Biochemist: This site mixes greasy methionines with charged and polar side chains, so a binder must cover nonpolar surface while satisfying groups that lose their water. The target is an antibiotic biosynthesis monooxygenase family protein from Gammaproteobacteria, and the binder is an antibody Fv, numbered sequentially along each chain.

Target: MSNVIEIVQFQTKKGVQSTDFIRAAEPIGSWVMAQPGFLYRSLSQDEQGVWRDVVYWNSMDDAKKASEAFMREHGQSDFMTMIETSSVEMNHSCVVQSQMAECN

Starting design: VH: QVQLQQSGAELVRPGTSVKMSCKAAGYSFTNYQMGWIKQRPGHGLEWIGDIYPSFGSTNYNEKFKVKATLTADTSSVTAYMQLSSLTSEDSAIYYCTRYYQLRILYWGQGTLVTVSA VL: DIVMTQSPSSLAMSVGQKVTLSCKSSQSLYFYMFGDDFLAWYQQKPGQSPKMLVYFADKRASGVPDRFIGSGSGTDFTLTISSVQAEDLADYFCQQYYKSPETFGAGTKLELK

Here is the predicted structure of the unmutated complex.
Amino acid sequence: MSNVIEIVQFQTKKGVQSTDFIRAAEPIGSWVMAQPGFLYRSLSQDEQGVWRDVVYWNSMDDAKKASEAFMREHGQSDFMTMIETSSVEMNHSCVVQSQMAECN
Amino acid sequence: QVQLQQSGAELVRPGTSVKMSCKAAGYSFTNYQMGWIKQRPGHGLEWIGDIYPSFGSTNYNEKFKVKATLTADTSSVTAYMQLSSLTSEDSAIYYCTRYYQLRILYWGQGTLVTVSA
Amino acid sequence: DIVMTQSPSSLAMSVGQKVTLSCKSSQSLYFYMFGDDFLAWYQQKPGQSPKMLVYFADKRASGVPDRFIGSGSGTDFTLTISSVQAEDLADYFCQQYYKSPETFGAGTKLELK
């Protein structure tokens, strides 16, 4: 059983300010931390304005269950409605190697 | 129950501006985006844009980005649309709409705008 | 923009007839994360605001009679009225909400024969 990376790439709807989107994302962050199998999450934006929501899950089953729960519980959230649906791409990858910086 | 009460018909001259209102009731105004739709008499529906009342963020159809300005006042529970530089092509019925689960579920009664010299 | 093409533009019918309305989109409306096609059908009676009949291509809105049946997927969609009633005289519009800007078909006018 391997850890899984879930990567969701998307753009927001035109006119949505990044600061408003980040604020809308705060409840999602709290929610995802509570999901079974959650390991780590980062939400980032590149210089072209493309967002990447990257979540590490303990297993593929955990990732799939969380995805289903998210659509059921947050499908109407400001976070979700601010996303341009047609721009969404999602991938899962099995983690085969990982390293983490030591806290000093 | 959800109600969207729009302001009355407008008869205006070309080159002027008009601002119409949509007063909401029966739901939490800040929890749902509010949209606006143009319908010319006899044909077609065009999406103008929508607004998130809690943030004030707007999303416009590029066709209307210069023409329309969407605002919301949470204290009066009212959304507004202003149309600028009116021409005869702006003569239409304008609807406010409230979304539910990414789809339009509620419509106001419409505001007729007539642009006449 | 996604272009929505409706056919026919008008249709004359008698009460009790089966009516089939077509709506085609210039690109797929299927969103894999929802597992649904983001297409709605609206009815607009003279002097009234539009009313949703169908959402997600095949789901009937609350209070809509069983005779209204949405079907299709991808780019080809159909609204069927299994046995037309006199009160069904209206304009019918399809709408995509998959990609901004949301767009509507030009409509089909249903008239009494």

Structural biologist: Every structure and outcome here is computed, not measured.

Biochemist: The first trial pairs heavy S to P at position 54 with light Y to W at position 98. Does that reduce affinity?

Structural biologist: Yes, predicted affinity decreases, and no reliable pose emerges. Heavy S54 only grazes target D78, while light Y98 rests against target T85 and S86. Proline may strain its loop, or tryptophan may be too bulky.

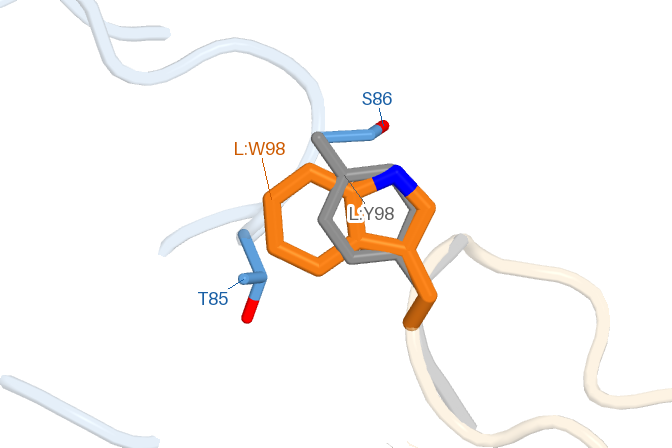
Light Y to W at position 98, overlaid on the earlier pose near target T85 and S86 (old side chain gray, new orange, target blue). Throughout, dashed lines are the polar contacts of just the one model drawn; some don't hold up in repeat predictions, and the text doesn't count them.

Biochemist: True or false: heavy F to Y at position 55 with light S to T at position 100 boosts affinity.

Structural biologist: True, predicted affinity rises, making this the baseline. Heavy Y55 keeps the ring's contacts with target D20, R23, A24, D78 and M82, and adds a hydrogen bond to D78. Light T100 preserves serine's bonds to target E84. The added hydroxyl plausibly helps, but neither mutation is tested alone.

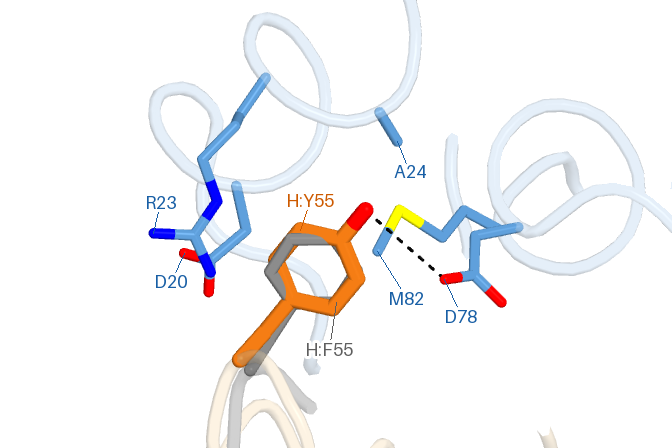
Heavy F to Y at position 55, near target D20, R23, A24, D78 and M82.

Biochemist: Does heavy Y to F at position 52 with heavy T to A at position 58 outperform the baseline?

Structural biologist: No, it is predicted to be on par, so neither is kept. Heavy F52 loses tyrosine's hydrogen bonds to target T81 and M82 but still lies against both, suggesting the ring matters more than its hydroxyl. Heavy position 58 stays peripheral.

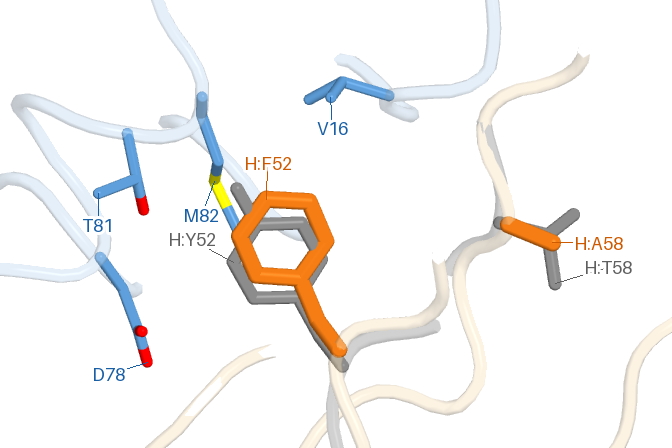
Heavy Y to F at position 52 and T to A at position 58, near target V16, D78, T81 and M82.

Biochemist: How does light Y to F at position 32 with light Y to G at position 98 fare?

Structural biologist: Far worse in the prediction, with no dependable pose. Light Y32 hydrogen-bonds to the backbone of target V88 and M90, and phenylalanine lacks its hydroxyl. Glycine removes the ring covering target T85 and S86. Either loss could matter.

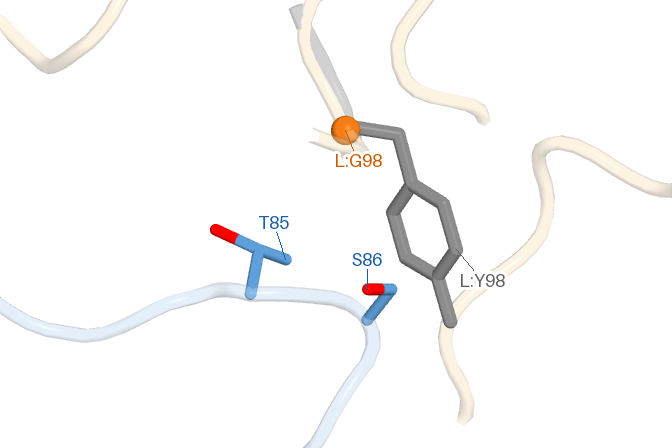
Light Y to G at position 98, near target T85 and S86.

Biochemist: Does heavy Y to S at position 100 reduce affinity?

Structural biologist: No, predicted affinity seems steady, and the baseline stays. Tyrosine leans on target Q76 and serine hardly reaches it, so that contact looks dispensable.

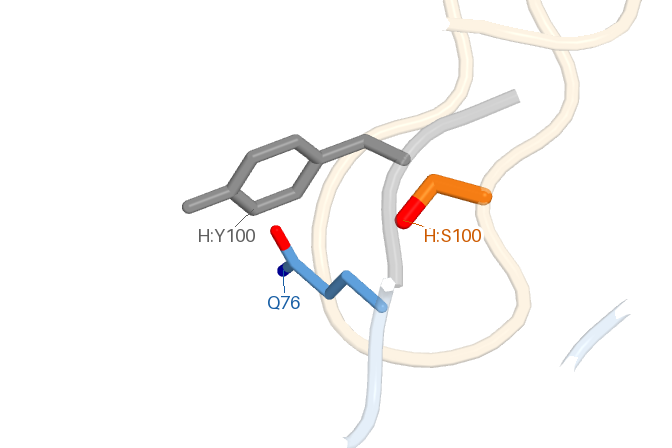
Heavy Y to S at position 100, near target Q76.

Biochemist: True or false: heavy Y to D at position 55 with heavy Y to T at position 100 boosts affinity.

Structural biologist: False; predicted affinity falls sharply, and the pose is uncertain. Since heavy position 100 tolerates serine, suspicion falls on aspartate, which removes a ring and would bring negative charge beside target D20 and D78.

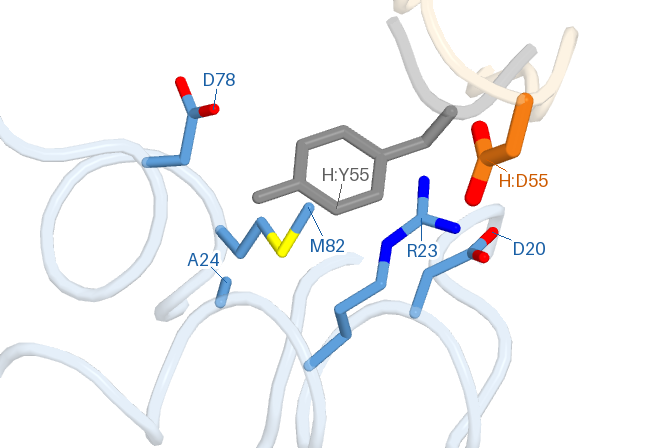
Heavy Y to D at position 55, overlaid on the earlier pose near target D20, R23 and D78.

Biochemist: Does heavy N to D at position 59 with light Y to R at position 98 beat the baseline?

Structural biologist: No, it is predicted to underperform badly, without a settled pose. Heavy N59 touches target K13 and bonds to the backbone of target G15. Aspartate cannot donate a side-chain hydrogen bond, and arginine may cover target T85 and S86 poorly.

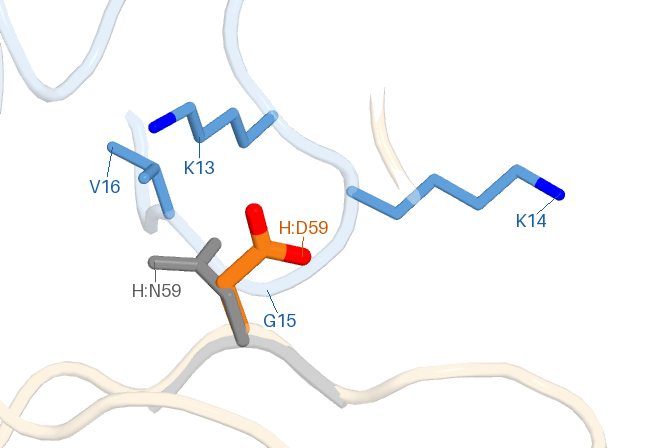
Heavy N to D at position 59, overlaid on the earlier pose near target K13 and G15.

Biochemist: How does heavy S to N at position 57 with light F to W at position 38 compare?

Structural biologist: It is predicted to fare far worse and cannot be placed reliably. Heavy S57 bonds to target D20, and light F38 meets target T85. Both replacements are larger, so crowding is possible.

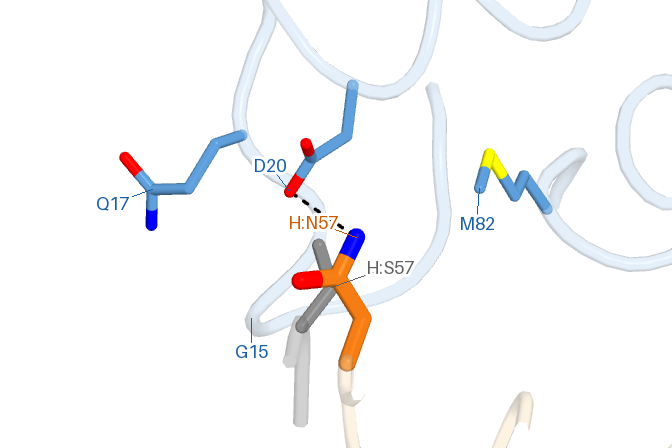
Heavy S to N at position 57, near target Q17 and D20.

Biochemist: Does light F to H at position 31 with light T to K at position 100 weaken binding?

Structural biologist: Yes, predicted affinity drops steeply, leaving no trustworthy pose. Light F31 covers target T85 and V88, where histidine may be too polar. Lysine complements the charge of target E84 but may be too long to reproduce threonine's hydrogen bonding.

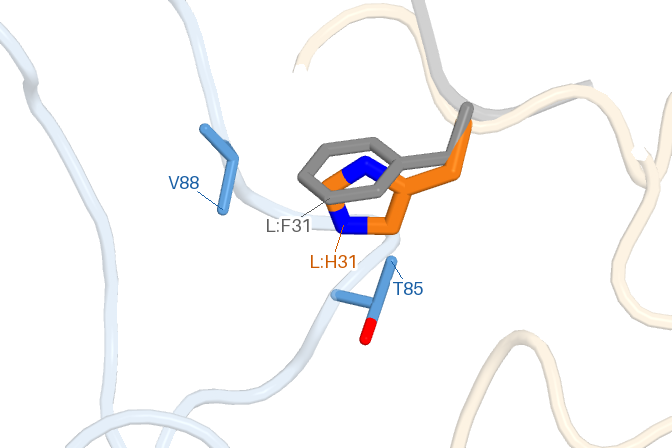
Light F to H at position 31, overlaid on the earlier pose near target T85 and V88.

Biochemist: True or false: heavy Y to R at position 52 with light F to Y at position 34 raises affinity.

Structural biologist: False; predicted affinity stays level, and neither is kept. Heavy R52 still contacts target T81 and M82 and bonds to T81, though it nears positively charged target K13, and heavy S57 loses a bond to target D20. Light Y34 keeps the contacts with target M71 and M80.

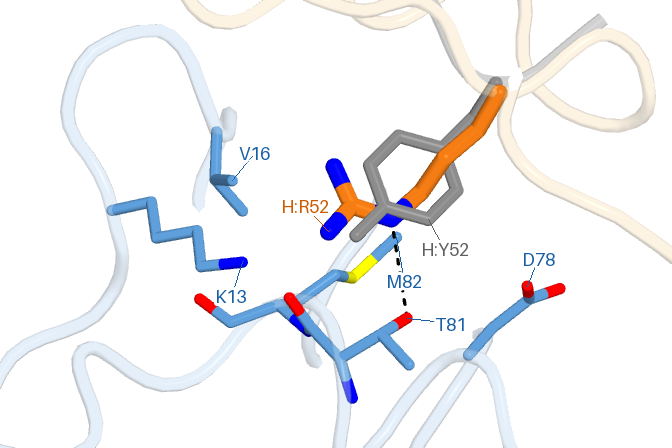
Heavy Y to R at position 52, near target K13, T81 and M82.

Biochemist: Does heavy Y to S at position 55 with heavy L to F at position 102 outperform the baseline?

Structural biologist: No, it falls far short in the prediction, with no clear pose. Serine probably cannot fill heavy Y55's place against target R23, A24 and M82, while phenylalanine may crowd target T81, which heavy L102 touches.

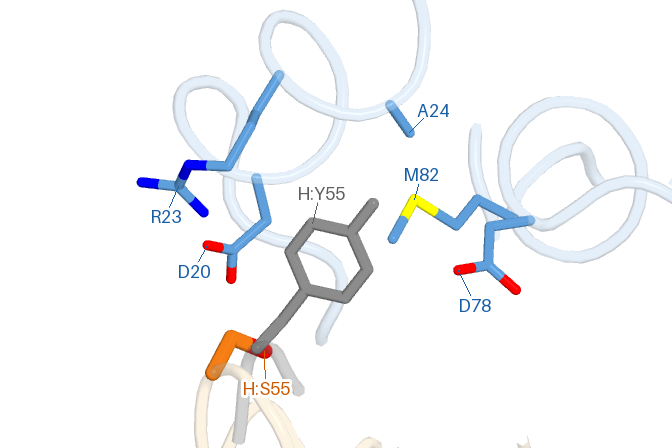
Heavy Y to S at position 55, near target R23, A24 and M82.

Biochemist: How does heavy Y to N at position 52 fare alone?

Structural biologist: Far worse by prediction, and its placement is unresolved. Tyrosine, phenylalanine and arginine all reach target T81 and M82 with broad or long side chains. Asparagine is probably too short.

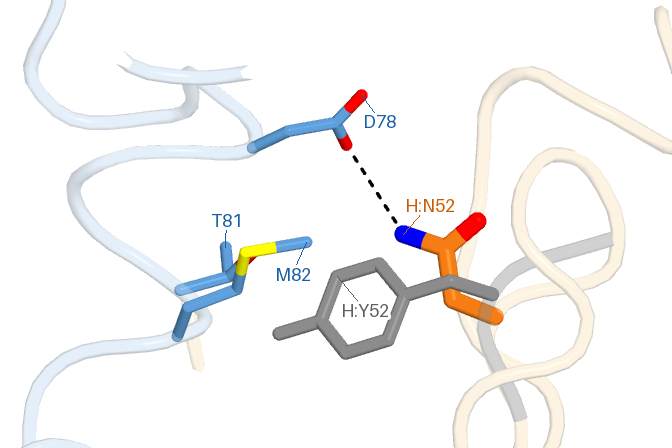
Heavy Y to N at position 52, near target D78, T81 and M82.

Biochemist: Does heavy Y to S at position 32 reduce affinity?

Structural biologist: No, predicted affinity increases greatly, and this becomes the baseline. Tyrosine merely brushes target Q76, whereas serine bonds to target D78 through both backbone and hydroxyl. Neighbouring heavy N31 gains contacts with target Q76 and S77, including a bond to the Q76 backbone, although heavy Q101 and L102 lose contacts. The smaller residue seemingly lets its loop settle closer.

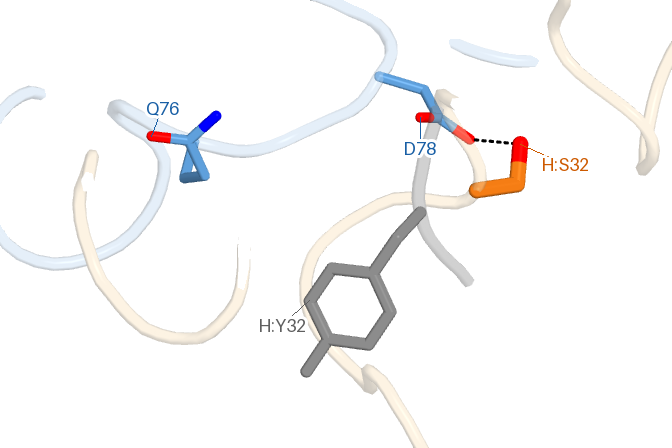
Heavy Y to S at position 32, near target Q76 and D78.

Biochemist: True or false: heavy Y to H at position 99 boosts affinity.

Structural biologist: False; predicted affinity goes down. Tyrosine rests on target Q76, but histidine holds no lasting contact. Heavy N31 also loses target Q76 and S77, so the larger ring may support that arrangement.

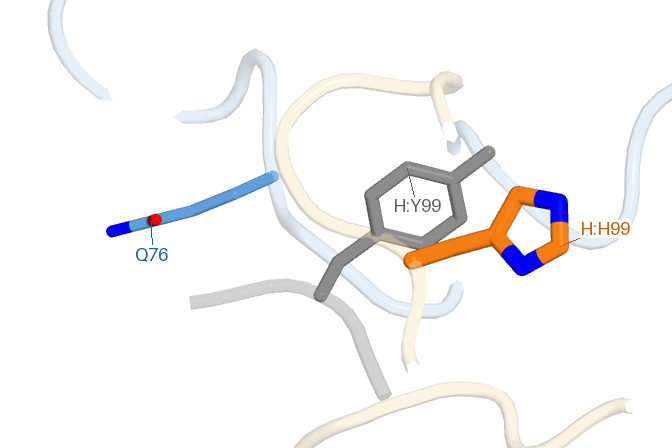
Heavy Y to H at position 99, near target Q76.

Biochemist: Does heavy T to A at position 58 with light M to Y at position 33 beat the baseline?

Structural biologist: Yes, it is predicted to outperform it, and both carry forward. Light Y33 keeps target M90 and trades target M71 for F70, an aromatic partner. Heavy A58 remains marginal, but adjacent heavy N59 gains a bond to the backbone of target G15. Either mutation could contribute.

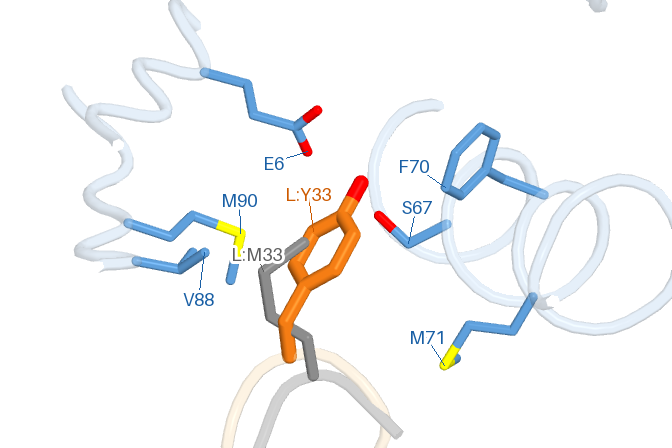
Light M to Y at position 33, near target F70, M71 and M90.

Biochemist: How does heavy R to F at position 103 fare?

Structural biologist: It is predicted to fare worse. Arginine donates a hydrogen bond to the backbone of target M71, which phenylalanine's ring cannot do. New contacts from heavy Y100 and Q101 around target Q76 apparently fail to compensate.

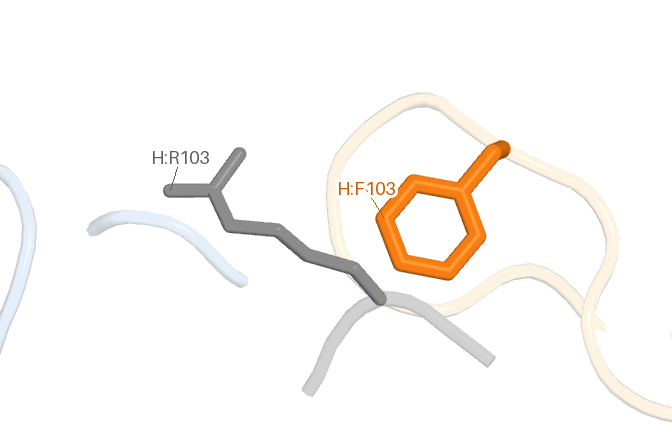
Heavy R to F at position 103, with the old binder overlaid on the new pose and no target residue close enough to draw.

Biochemist: Does heavy N to S at position 31 with heavy R to F at position 103 reduce affinity?

Structural biologist: Yes, predicted affinity decreases. Bonds to the backbones of target Q76 and M71 disappear, as do heavy S32's bonds to target D78. Phenylalanine alone already hurts, so serine's share is unclear.

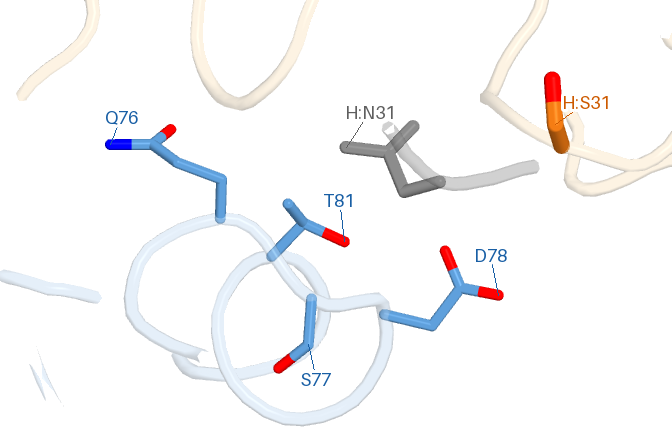
Heavy N to S at position 31, near target Q76, S77 and D78.

Biochemist: True or false: heavy S to Y at position 54 with light F to V at position 31 raises affinity.

Structural biologist: False; predicted affinity falls. Heavy Y54 only skims target R23 and D78, while light V31 keeps target T85 but loses V88. Heavy Y52 and S57 each lose a hydrogen bond too, so valine's shorter reach may be only part of the explanation.

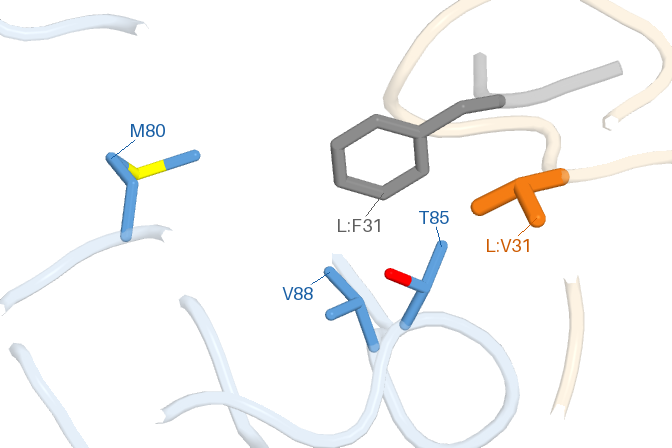
Light F to V at position 31, near target M80, T85 and V88.

Biochemist: Which design is best overall?

Structural biologist: The one with heavy S32, Y55 and A58 plus light Y33 and T100. It is predicted to bind far better than the start, with a confidently modelled interface.

Final design: VH: QVQLQQSGAELVRPGTSVKMSCKAAGYSFTNSQMGWIKQRPGHGLEWIGDIYPSYGSANYNEKFKVKATLTADTSSVTAYMQLSSLTSEDSAIYYCTRYYQLRILYWGQGTLVTVSA VL: DIVMTQSPSSLAMSVGQKVTLSCKSSQSLYFYYFGDDFLAWYQQKPGQSPKMLVYFADKRASGVPDRFIGSGSGTDFTLTISSVQAEDLADYFCQQYYKTPETFGAGTKLELK

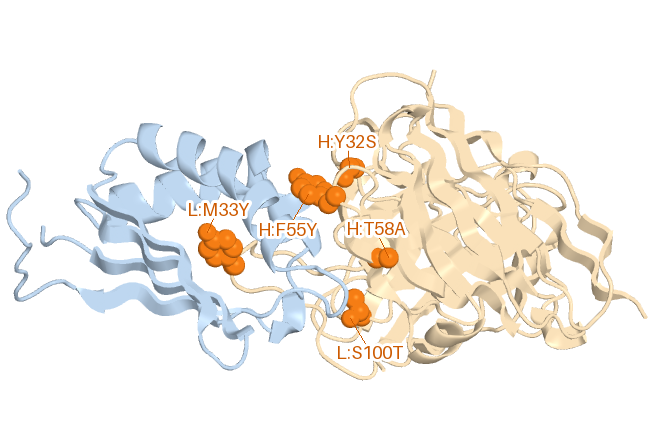
The final complex, with the target pale blue, the binder pale orange and the changed side chains as orange spheres.

Biochemist: What does this target want from a binder?

Structural biologist: The predictions favor small hydroxyl residues facing its acids: heavy S32 at target D78, heavy S57 at target D20, and light T100 at target E84. They also favor donors to its backbone, such as heavy R103 at target M71.

For packing, they favor a ring at heavy 55 and a ring or long side chain at heavy 52 around target M82, with heavy Y99 on target Q76. Light-chain aromatics at 31 and 98 cover target T85 and its neighbours, and light Y33 meets target F70 and M90.

They argue against short polar replacements at heavy 52, tyrosine at heavy 32, and losing the donor at heavy 103. More tentatively, since the mutations come paired, they discourage shrinking or acidifying heavy 55 and replacing light F31 or Y98.